Client: The target is the bifunctional NMN adenylyltransferase/Nudix hydrolase from Hyphomicrobiales.

Target sequence: MSRFYPDAPRVGVSVLCLKDNKALMIKRGKEPYLGHWSLPGGLVELGETLKQAAARELLEETGVQAALGEPVETFDSIDRDEHGKVVTHFILTVFRGSYLSGSALAGDDAADVAWVHTDDLENRPTTPGTPERIRRLMLV

Starting minibinder: SRIRRARAIRESRELLAKWRKELAGDEIGQRVVKHYQNKLNKMIAQGASAFELEQHASMVRAIPELLQ

The two are predicted to dock like this:
Amino acid sequence: MSRFYPDAPRVGVSVLCLKDNKALMIKRGKEPYLGHWSLPGGLVELGETLKQAAARELLEETGVQAALGEPVETFDSIDRDEHGKVVTHFILTVFRGSYLSGSALAGDDAADVAWVHTDDLENRPTTPGTPERIRRLMLV
Amino acid sequence: SRIRRARAIRESRELLAKWRKELAGDEIGQRVVKHYQNKLNKMIAQGASAFELEQHASMVRAIPELLQ
């Protein structure tokens, strides 16, 4: 089904997985934002809790397991056309987690994975707002 | 930079023209192409940064895949 002009919001999750002063990031393997780095994440599947989806996406994309806390941010991403109709609508929830196990290895649609020091987030292209979000959410 | 802005604008224009032709029979596809064309026009008028225009171009590039 098309992601455009949906009949319902789409629910997504992402994970700020921390180990020391590094955040686990993936390099996107397809459009949009091909080759840009972002937090691991994806859409919630029917029947999953938000936390289950977050753990699944983290494992699928990176091979990593983390102790996930409570959500640290939930926000809307709504795009409208000139007639006011909703073109895209996402409800996005970010979890913070502490590394538990797994050697980070790119999986699923990810082209690459890396532990990125929080001082170095701007050293590679990222999806919009990602360095600022990481720095803000690591402190909550 | 001015060169990065011009390149990003050109890419979006070329892709939107391409998708308009390739999606001729796709009513939703045509609405999406129109939406991103209007968005590009607003961004240019408002002096959007090279970064913002590059992000827009990336979304335009993805239109056929996201329509499926």

Consultant: Every structure and outcome here is a computed prediction, plausible but untested by experiment.

Client: What happens when the binder's Tyr36 goes to Trp and Arg61 to Phe?

Consultant: Computed binding drops sharply, and no reliable bound arrangement emerges. Tyr36, on the binder's second helix, originally rests against target Phe4, while Arg61, on the third, forms a salt bridge with target Glu31. Phenylalanine cannot pair with that charge, and tryptophan may be too bulky, so either could be responsible. The starting design remains our reference.

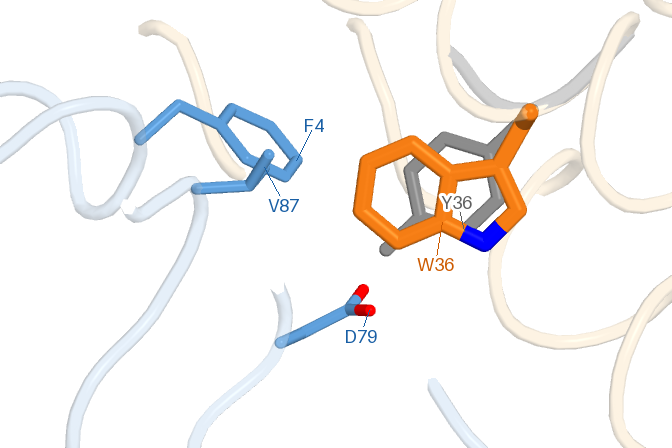
Tyr36 to Trp, overlaid on the earlier pose near target Phe4, Asp79 and Val87, with the old side chain gray, the new one orange and target residues blue. In every panel, a dashed line is a polar contact in that particular model; only those that persist from model to model count as bonds in the text.

Client: How about Ile28 to Lys and Arg31 to Met, in the second helix?

Consultant: The modelled interaction gets stronger, making this the reference. Ile28 only grazes target Tyr5, whereas lysine lies against Phe4 and Tyr5 and hydrogen-bonds to the Phe4 backbone. Methionine keeps the arginine's contact with Tyr5 and no longer puts a positive charge beside target Lys85, which probably relieves repulsion. Both replacements may contribute.

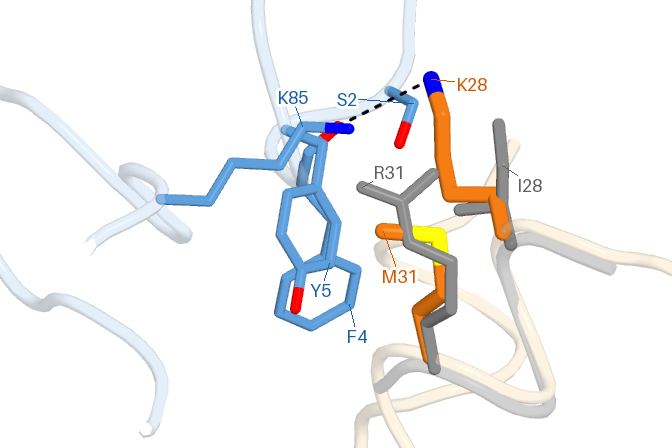
Ile28 to Lys and Arg31 to Met beside target Ser2, Phe4, Tyr5 and Lys85.

Client: And Ile63 to Tyr, in the third helix?

Consultant: Computed binding falls a long way, leaving no dependable pose. Ile63 sits against target Phe4, and I infer that this spot cannot accommodate a large ring with a polar tip.

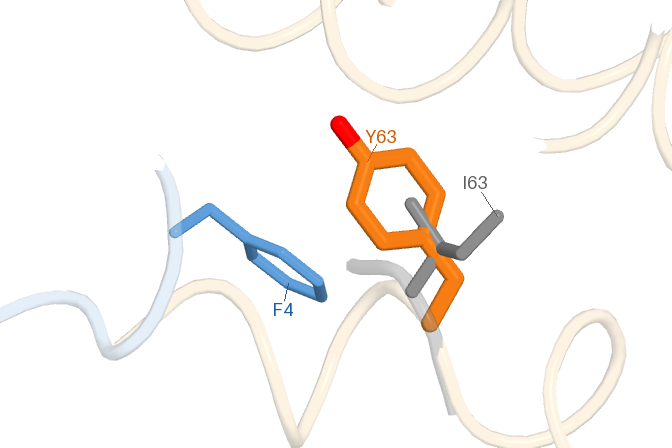
Ile63 to Tyr next to target Phe4.

Client: What does Gly29 to Ala do?

Consultant: The modelled interaction is essentially unchanged. Neither residue makes lasting contact with the target from this spot in the second helix. Alanine generally favors helices, but no benefit shows here, and the reference keeps glycine.

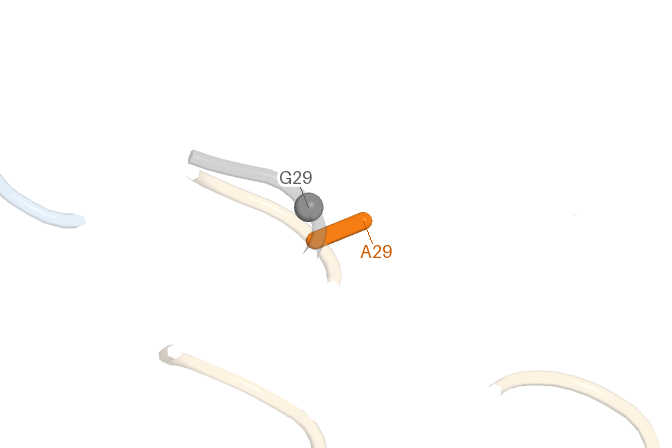
Gly29 to Ala, with no target residue near enough to draw.

Client: What about His35 to Tyr with Tyr36 to Arg?

Consultant: That makes the modelled interaction much weaker. Tyrosine at 35 still touches target Asp81 and Val87 but loses the histidine's hydrogen bond to Asp79, and arginine at 36 gives up the contact with Phe4. The salt bridges from binder Lys34 to target Glu82 and from Lys39 to Asp79 also disappear, despite a new one between binder Glu65 and target Lys30. The second helix seems to lose much of its grip.

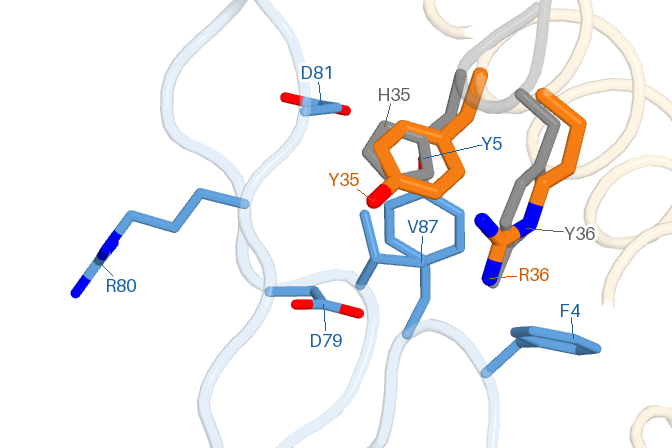
His35 to Tyr and Tyr36 to Arg among target Phe4, Tyr5, Asp79, Asp81 and Val87.

Client: Suppose Val32 goes to Met and Lys39 to Ser.

Consultant: Computed binding goes down steeply, and the binder's placement becomes uncertain. In the reference, Val32 nestles against target Phe4 and Tyr5, where a longer side chain might crowd the rings. Serine, meanwhile, cannot reproduce Lys39's salt bridge to target Asp79.

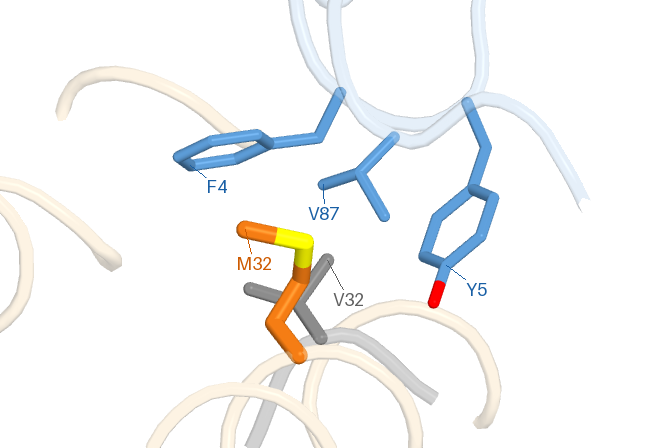
Val32 to Met near target Phe4, Tyr5 and Val87.

Client: How does Phe51 to Gln fare, in the third helix?

Consultant: Computed binding goes up, and this becomes the reference. The phenylalanine has no persistent target contact, and glutamine merely brushes target Thr126. However, binder Gln55, a helical turn away, gains a hydrogen bond to the Thr126 backbone. The benefit may be indirect, with a flexible polar neighbor letting Gln55 settle against that loop.

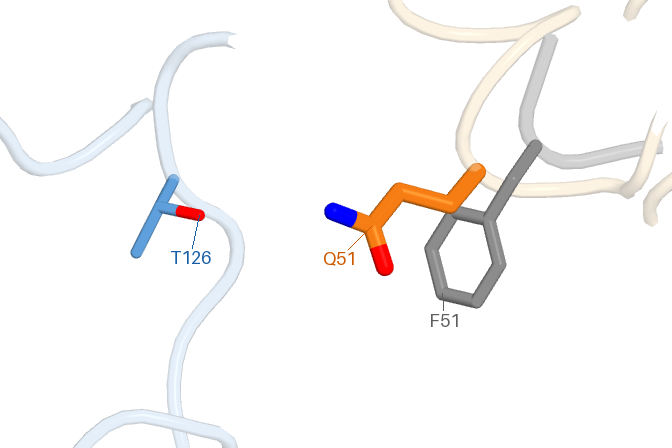
Phe51 to Gln beside target Thr126.

Client: And Leu67 to Glu, near the binder's end?

Consultant: The modelled interaction weakens. Glutamate adds a hydrogen bond to target Ser2 but abandons leucine's contact with Phe4. Binder Lys28 also loses its hold on Phe4, and Leu66 its bond to Ser2. An exposed hydrogen bond seems poor compensation for hydrophobic cover over that ring.

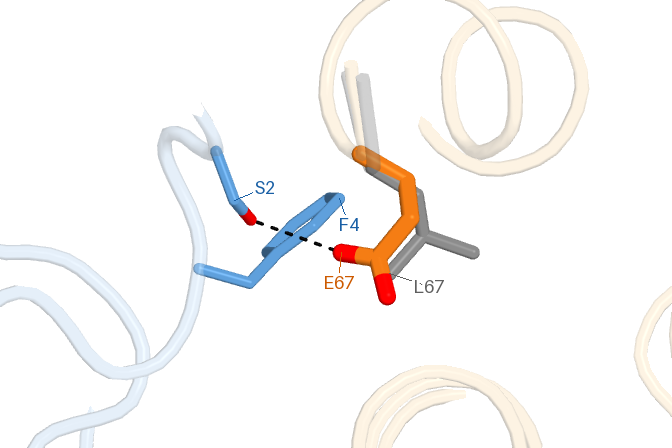
Leu67 to Glu by target Ser2 and Phe4.

Client: What comes of Glu65 to Phe plus Leu66 to Ile?

Consultant: There is a large fall in computed binding. Phenylalanine makes fuller contact with target Glu31 than the glutamate does. Isoleucine still touches target Arg3, Phe4 and Pro32, but leucine's backbone hydrogen bond with Arg3 goes, as do bonds from binder Ser58 to Glu31 and Leu67 to Ser2. Branching close to the backbone might distort the helix end, though Phe65 could also be the cause.

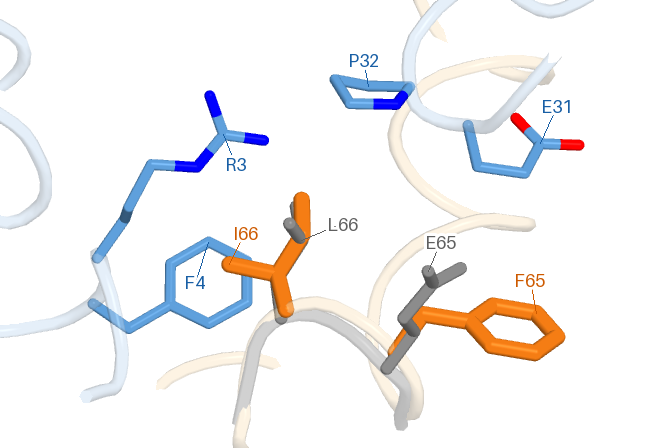
Glu65 to Phe and Leu66 to Ile near target Arg3, Phe4, Glu31 and Pro32.

Client: What if Val32 to Met is paired with Lys34 to Asn?

Consultant: The modelled interaction is far weaker, with no trustworthy pose. Asparagine lacks the charge for Lys34's salt bridge to target Glu82. Both designs containing Met32 lose their pose, which casts suspicion on crowding at target Phe4 and Tyr5, but each also removes a salt bridge.

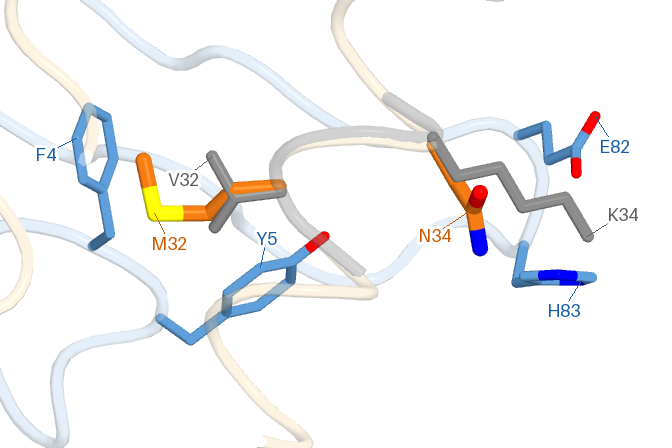
Val32 to Met and Lys34 to Asn with target Phe4, Tyr5, Glu82 and His83.

Client: How do Arg61 to Ser and Leu66 to Val turn out?

Consultant: Computed binding drops heavily. Serine offers target Glu31 a hydrogen bond in place of arginine's salt bridge. The shorter valine stays against target Arg3 and Phe4 but no longer reaches Pro32 or makes the backbone bond with Arg3. Binder Gln55 also releases target Thr126. Both smaller side chains plausibly loosen the third helix.

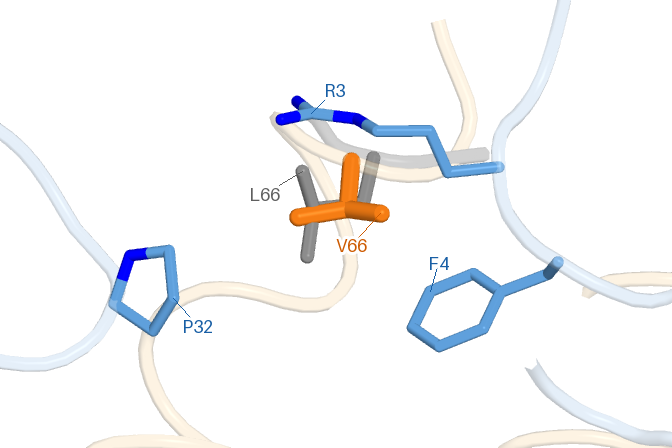
Leu66 to Val near target Arg3, Phe4 and Pro32.

Client: And Lys39 to Ser with Met59 to Phe?

Consultant: Here computed binding goes down. Serine loses the salt bridge to target Asp79. Phenylalanine covers target Pro32 and Tyr33 as methionine does, but binder Gln55, Ser58 and Leu66 lose contacts with Thr126, Glu31 and Pro32 respectively, perhaps because the rigid ring shifts the helix. Since a pose survives, Ser39 alone probably does not explain the earlier loss of pose alongside Met32.

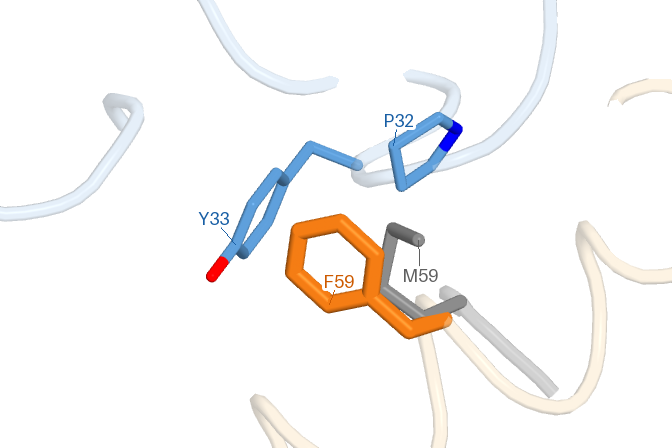
Met59 to Phe against target Pro32 and Tyr33.

Client: What about Ser12 to Thr and Ser58 to Ala?

Consultant: The modelled interaction strengthens, and the reference takes both replacements. Position 12, on the first helix, stays clear of the target. Alanine at 58 keeps touching target Tyr33 but loses serine's hydrogen bonds to Glu31 and the Tyr33 backbone. Binder Glu65 moves against Glu31, while Lys28, Gln55 and Arg61 shed some packing. These contacts do not explain the gain, although alanine may stabilize the helix.

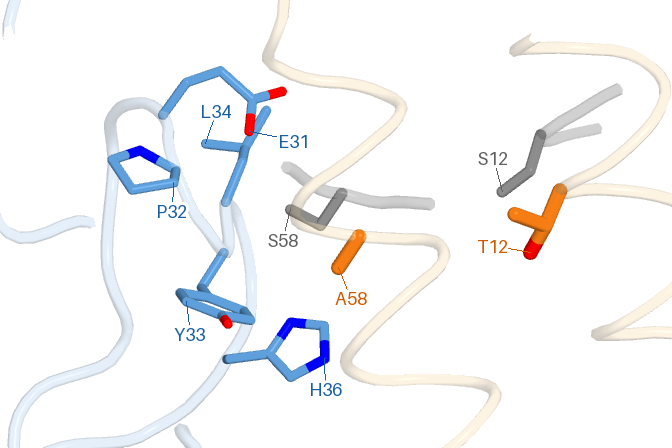
Ser12 to Thr and Ser58 to Ala, with target Glu31, Pro32 and Tyr33.

Client: What follows from Met31 to Leu and Leu67 to Tyr?

Consultant: A much weaker modelled interaction. Leucine keeps the contact with target Tyr5, and tyrosine keeps that with Phe4. Backbone bonds rearrange around target Ser2 and Arg3, and binder Gln55 loses its bond to Thr126. The contacts leave so large a drop mostly unexplained.

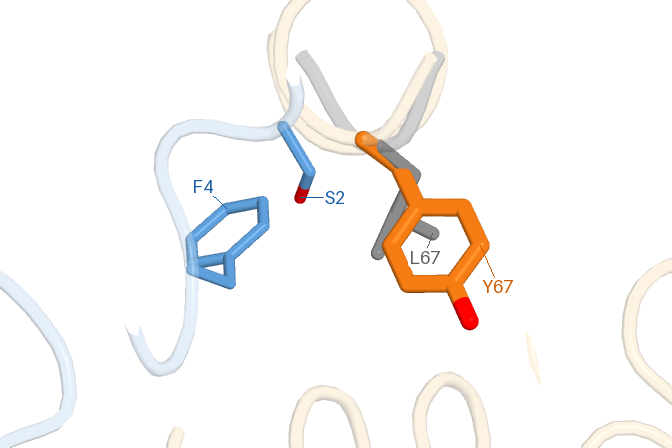
Leu67 to Tyr beside target Ser2 and Phe4.

Client: How about Lys34 to Ser together with Met59 to Gln?

Consultant: Computed binding sinks substantially. Serine forfeits the salt bridge to target Glu82, and glutamine only skims Tyr33, where methionine covers both it and Pro32. Binder Gln55 trades its bond to Thr126 for one to Tyr33. Losing a charge pair and a hydrophobic patch probably costs both contacting helices.

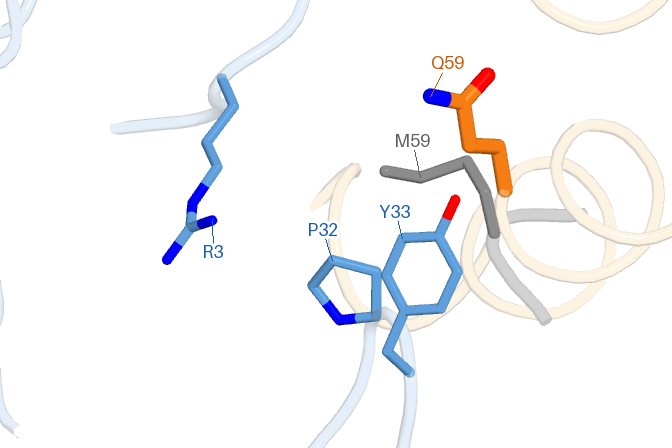
Met59 to Gln near target Arg3, Pro32 and Tyr33.

Client: And Lys28 to Phe with Met31 to Asp?

Consultant: The modelled interaction weakens greatly. Phenylalanine presses against target Ser2, Phe4 and Tyr5, which lysine only brushes in this reference, but aspartate nearly loses Tyr5. Binder Lys34, Gln55 and Met59 also lose contacts with Glu82, Thr126 and Tyr33 respectively. A short, charged side chain may cover Tyr5 poorly, or the new ring may displace the binder.

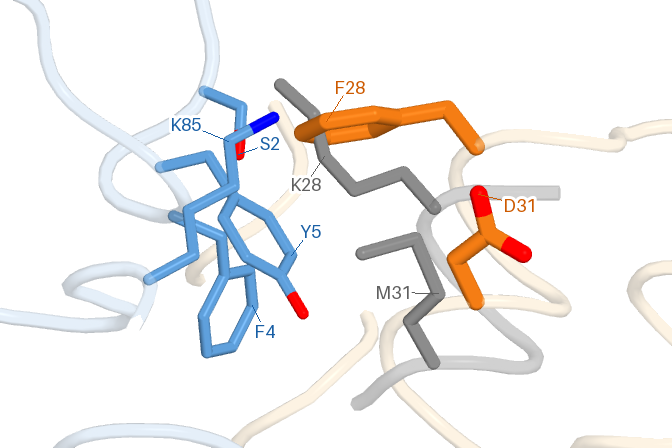
Lys28 to Phe and Met31 to Asp by target Ser2, Phe4, Tyr5 and Lys85.

Client: What happens with Asn38 to Glu and Ile63 to Glu?

Consultant: Computed binding plunges, and no convincing pose remains. In the reference, Asn38 lightly touches target Glu82, and Ile63 lightly touches Phe4. The replacements would put negative charge beside an acid and into hydrophobic surroundings, and either could be disruptive.

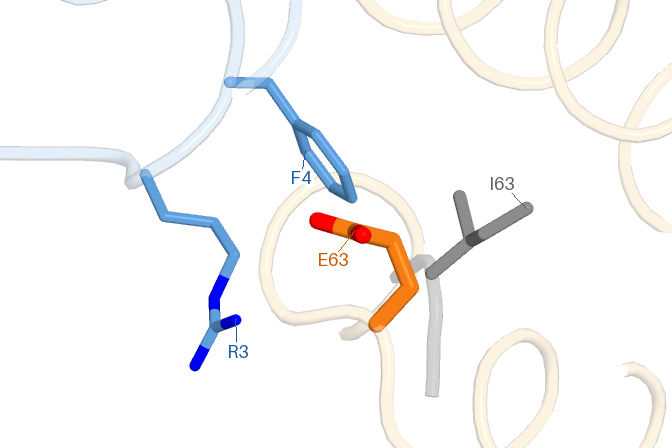
Ile63 to Glu, overlaid on the earlier pose near target Arg3 and Phe4.

Client: And Gln55 to Leu with Leu66 to Pro?

Consultant: The modelled interaction becomes far weaker. Leucine at 55 touches target Tyr33 and Pro128 but loses the hydrogen bond to Thr126. Proline retains only a glancing contact with Arg3, giving up Ser2, Phe4 and Pro32, and binder Leu67 leaves Phe4 too. Proline probably disrupts the helix end, and new contacts from binder residues 61 to 63 do not make up for the losses.

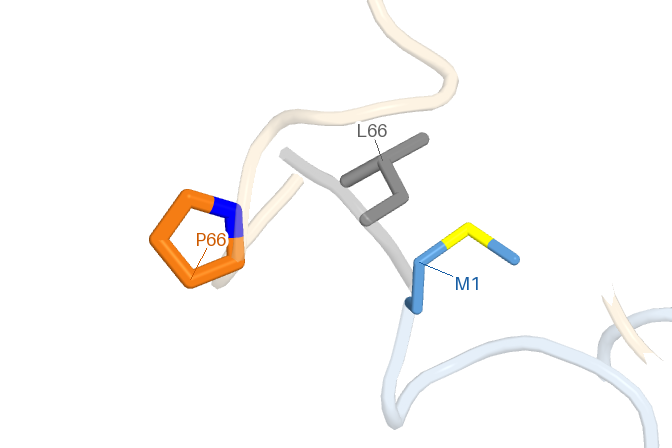
Leu66 to Pro near target Met1, with the old binder overlaid on the new pose.

Client: Which design is best overall?

Consultant: The one carrying Ser12 to Thr, Ile28 to Lys, Arg31 to Met, Phe51 to Gln and Ser58 to Ala. Its computed binding is far above that of the start, and its interface is confidently predicted.

Final sequence: SRIRRARAIRETRELLAKWRKELAGDEKGQMVVKHYQNKLNKMIAQGASAQELEQHAAMVRAIPELLQ

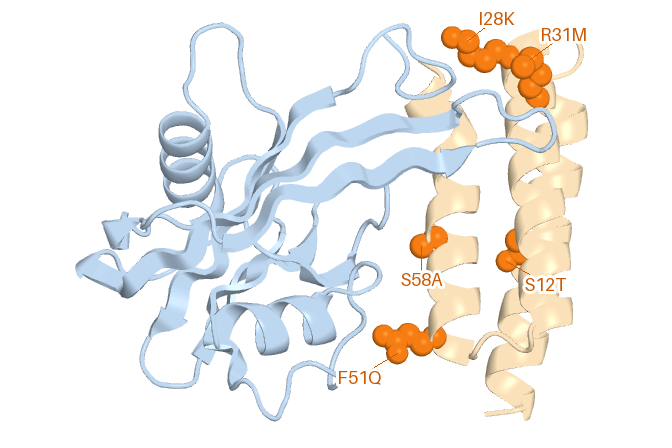
The final complex, with the target pale blue, the binder pale orange and the replaced side chains as orange spheres.

Client: So what does this target want from a binder?

Consultant: The predictions favor well-fitted hydrophobic cover over target Phe4 and Tyr5, supplied by binder Met31, Val32, Tyr36, Leu66 and Leu67, with Ile63 nearby. Against target Glu31, Pro32 and Tyr33, they favor small Ala58 and Ala62 beside flexible Met59. The target's acidic stretch suits a hydrogen-bonding His35 and positive Lys39 at Asp79, plus Lys34 at Glu82. Near target Thr126, they favor polar glutamines at binder positions 51 and 55.

They disfavor tyrosine at 63 and glutamate at 67. With less certainty, since those replacements come in pairs, avoid enlarging Val32, replacing Leu66 or Tyr36, removing the salt-bridging lysines or Arg61, and placing positive charge beside target Lys85.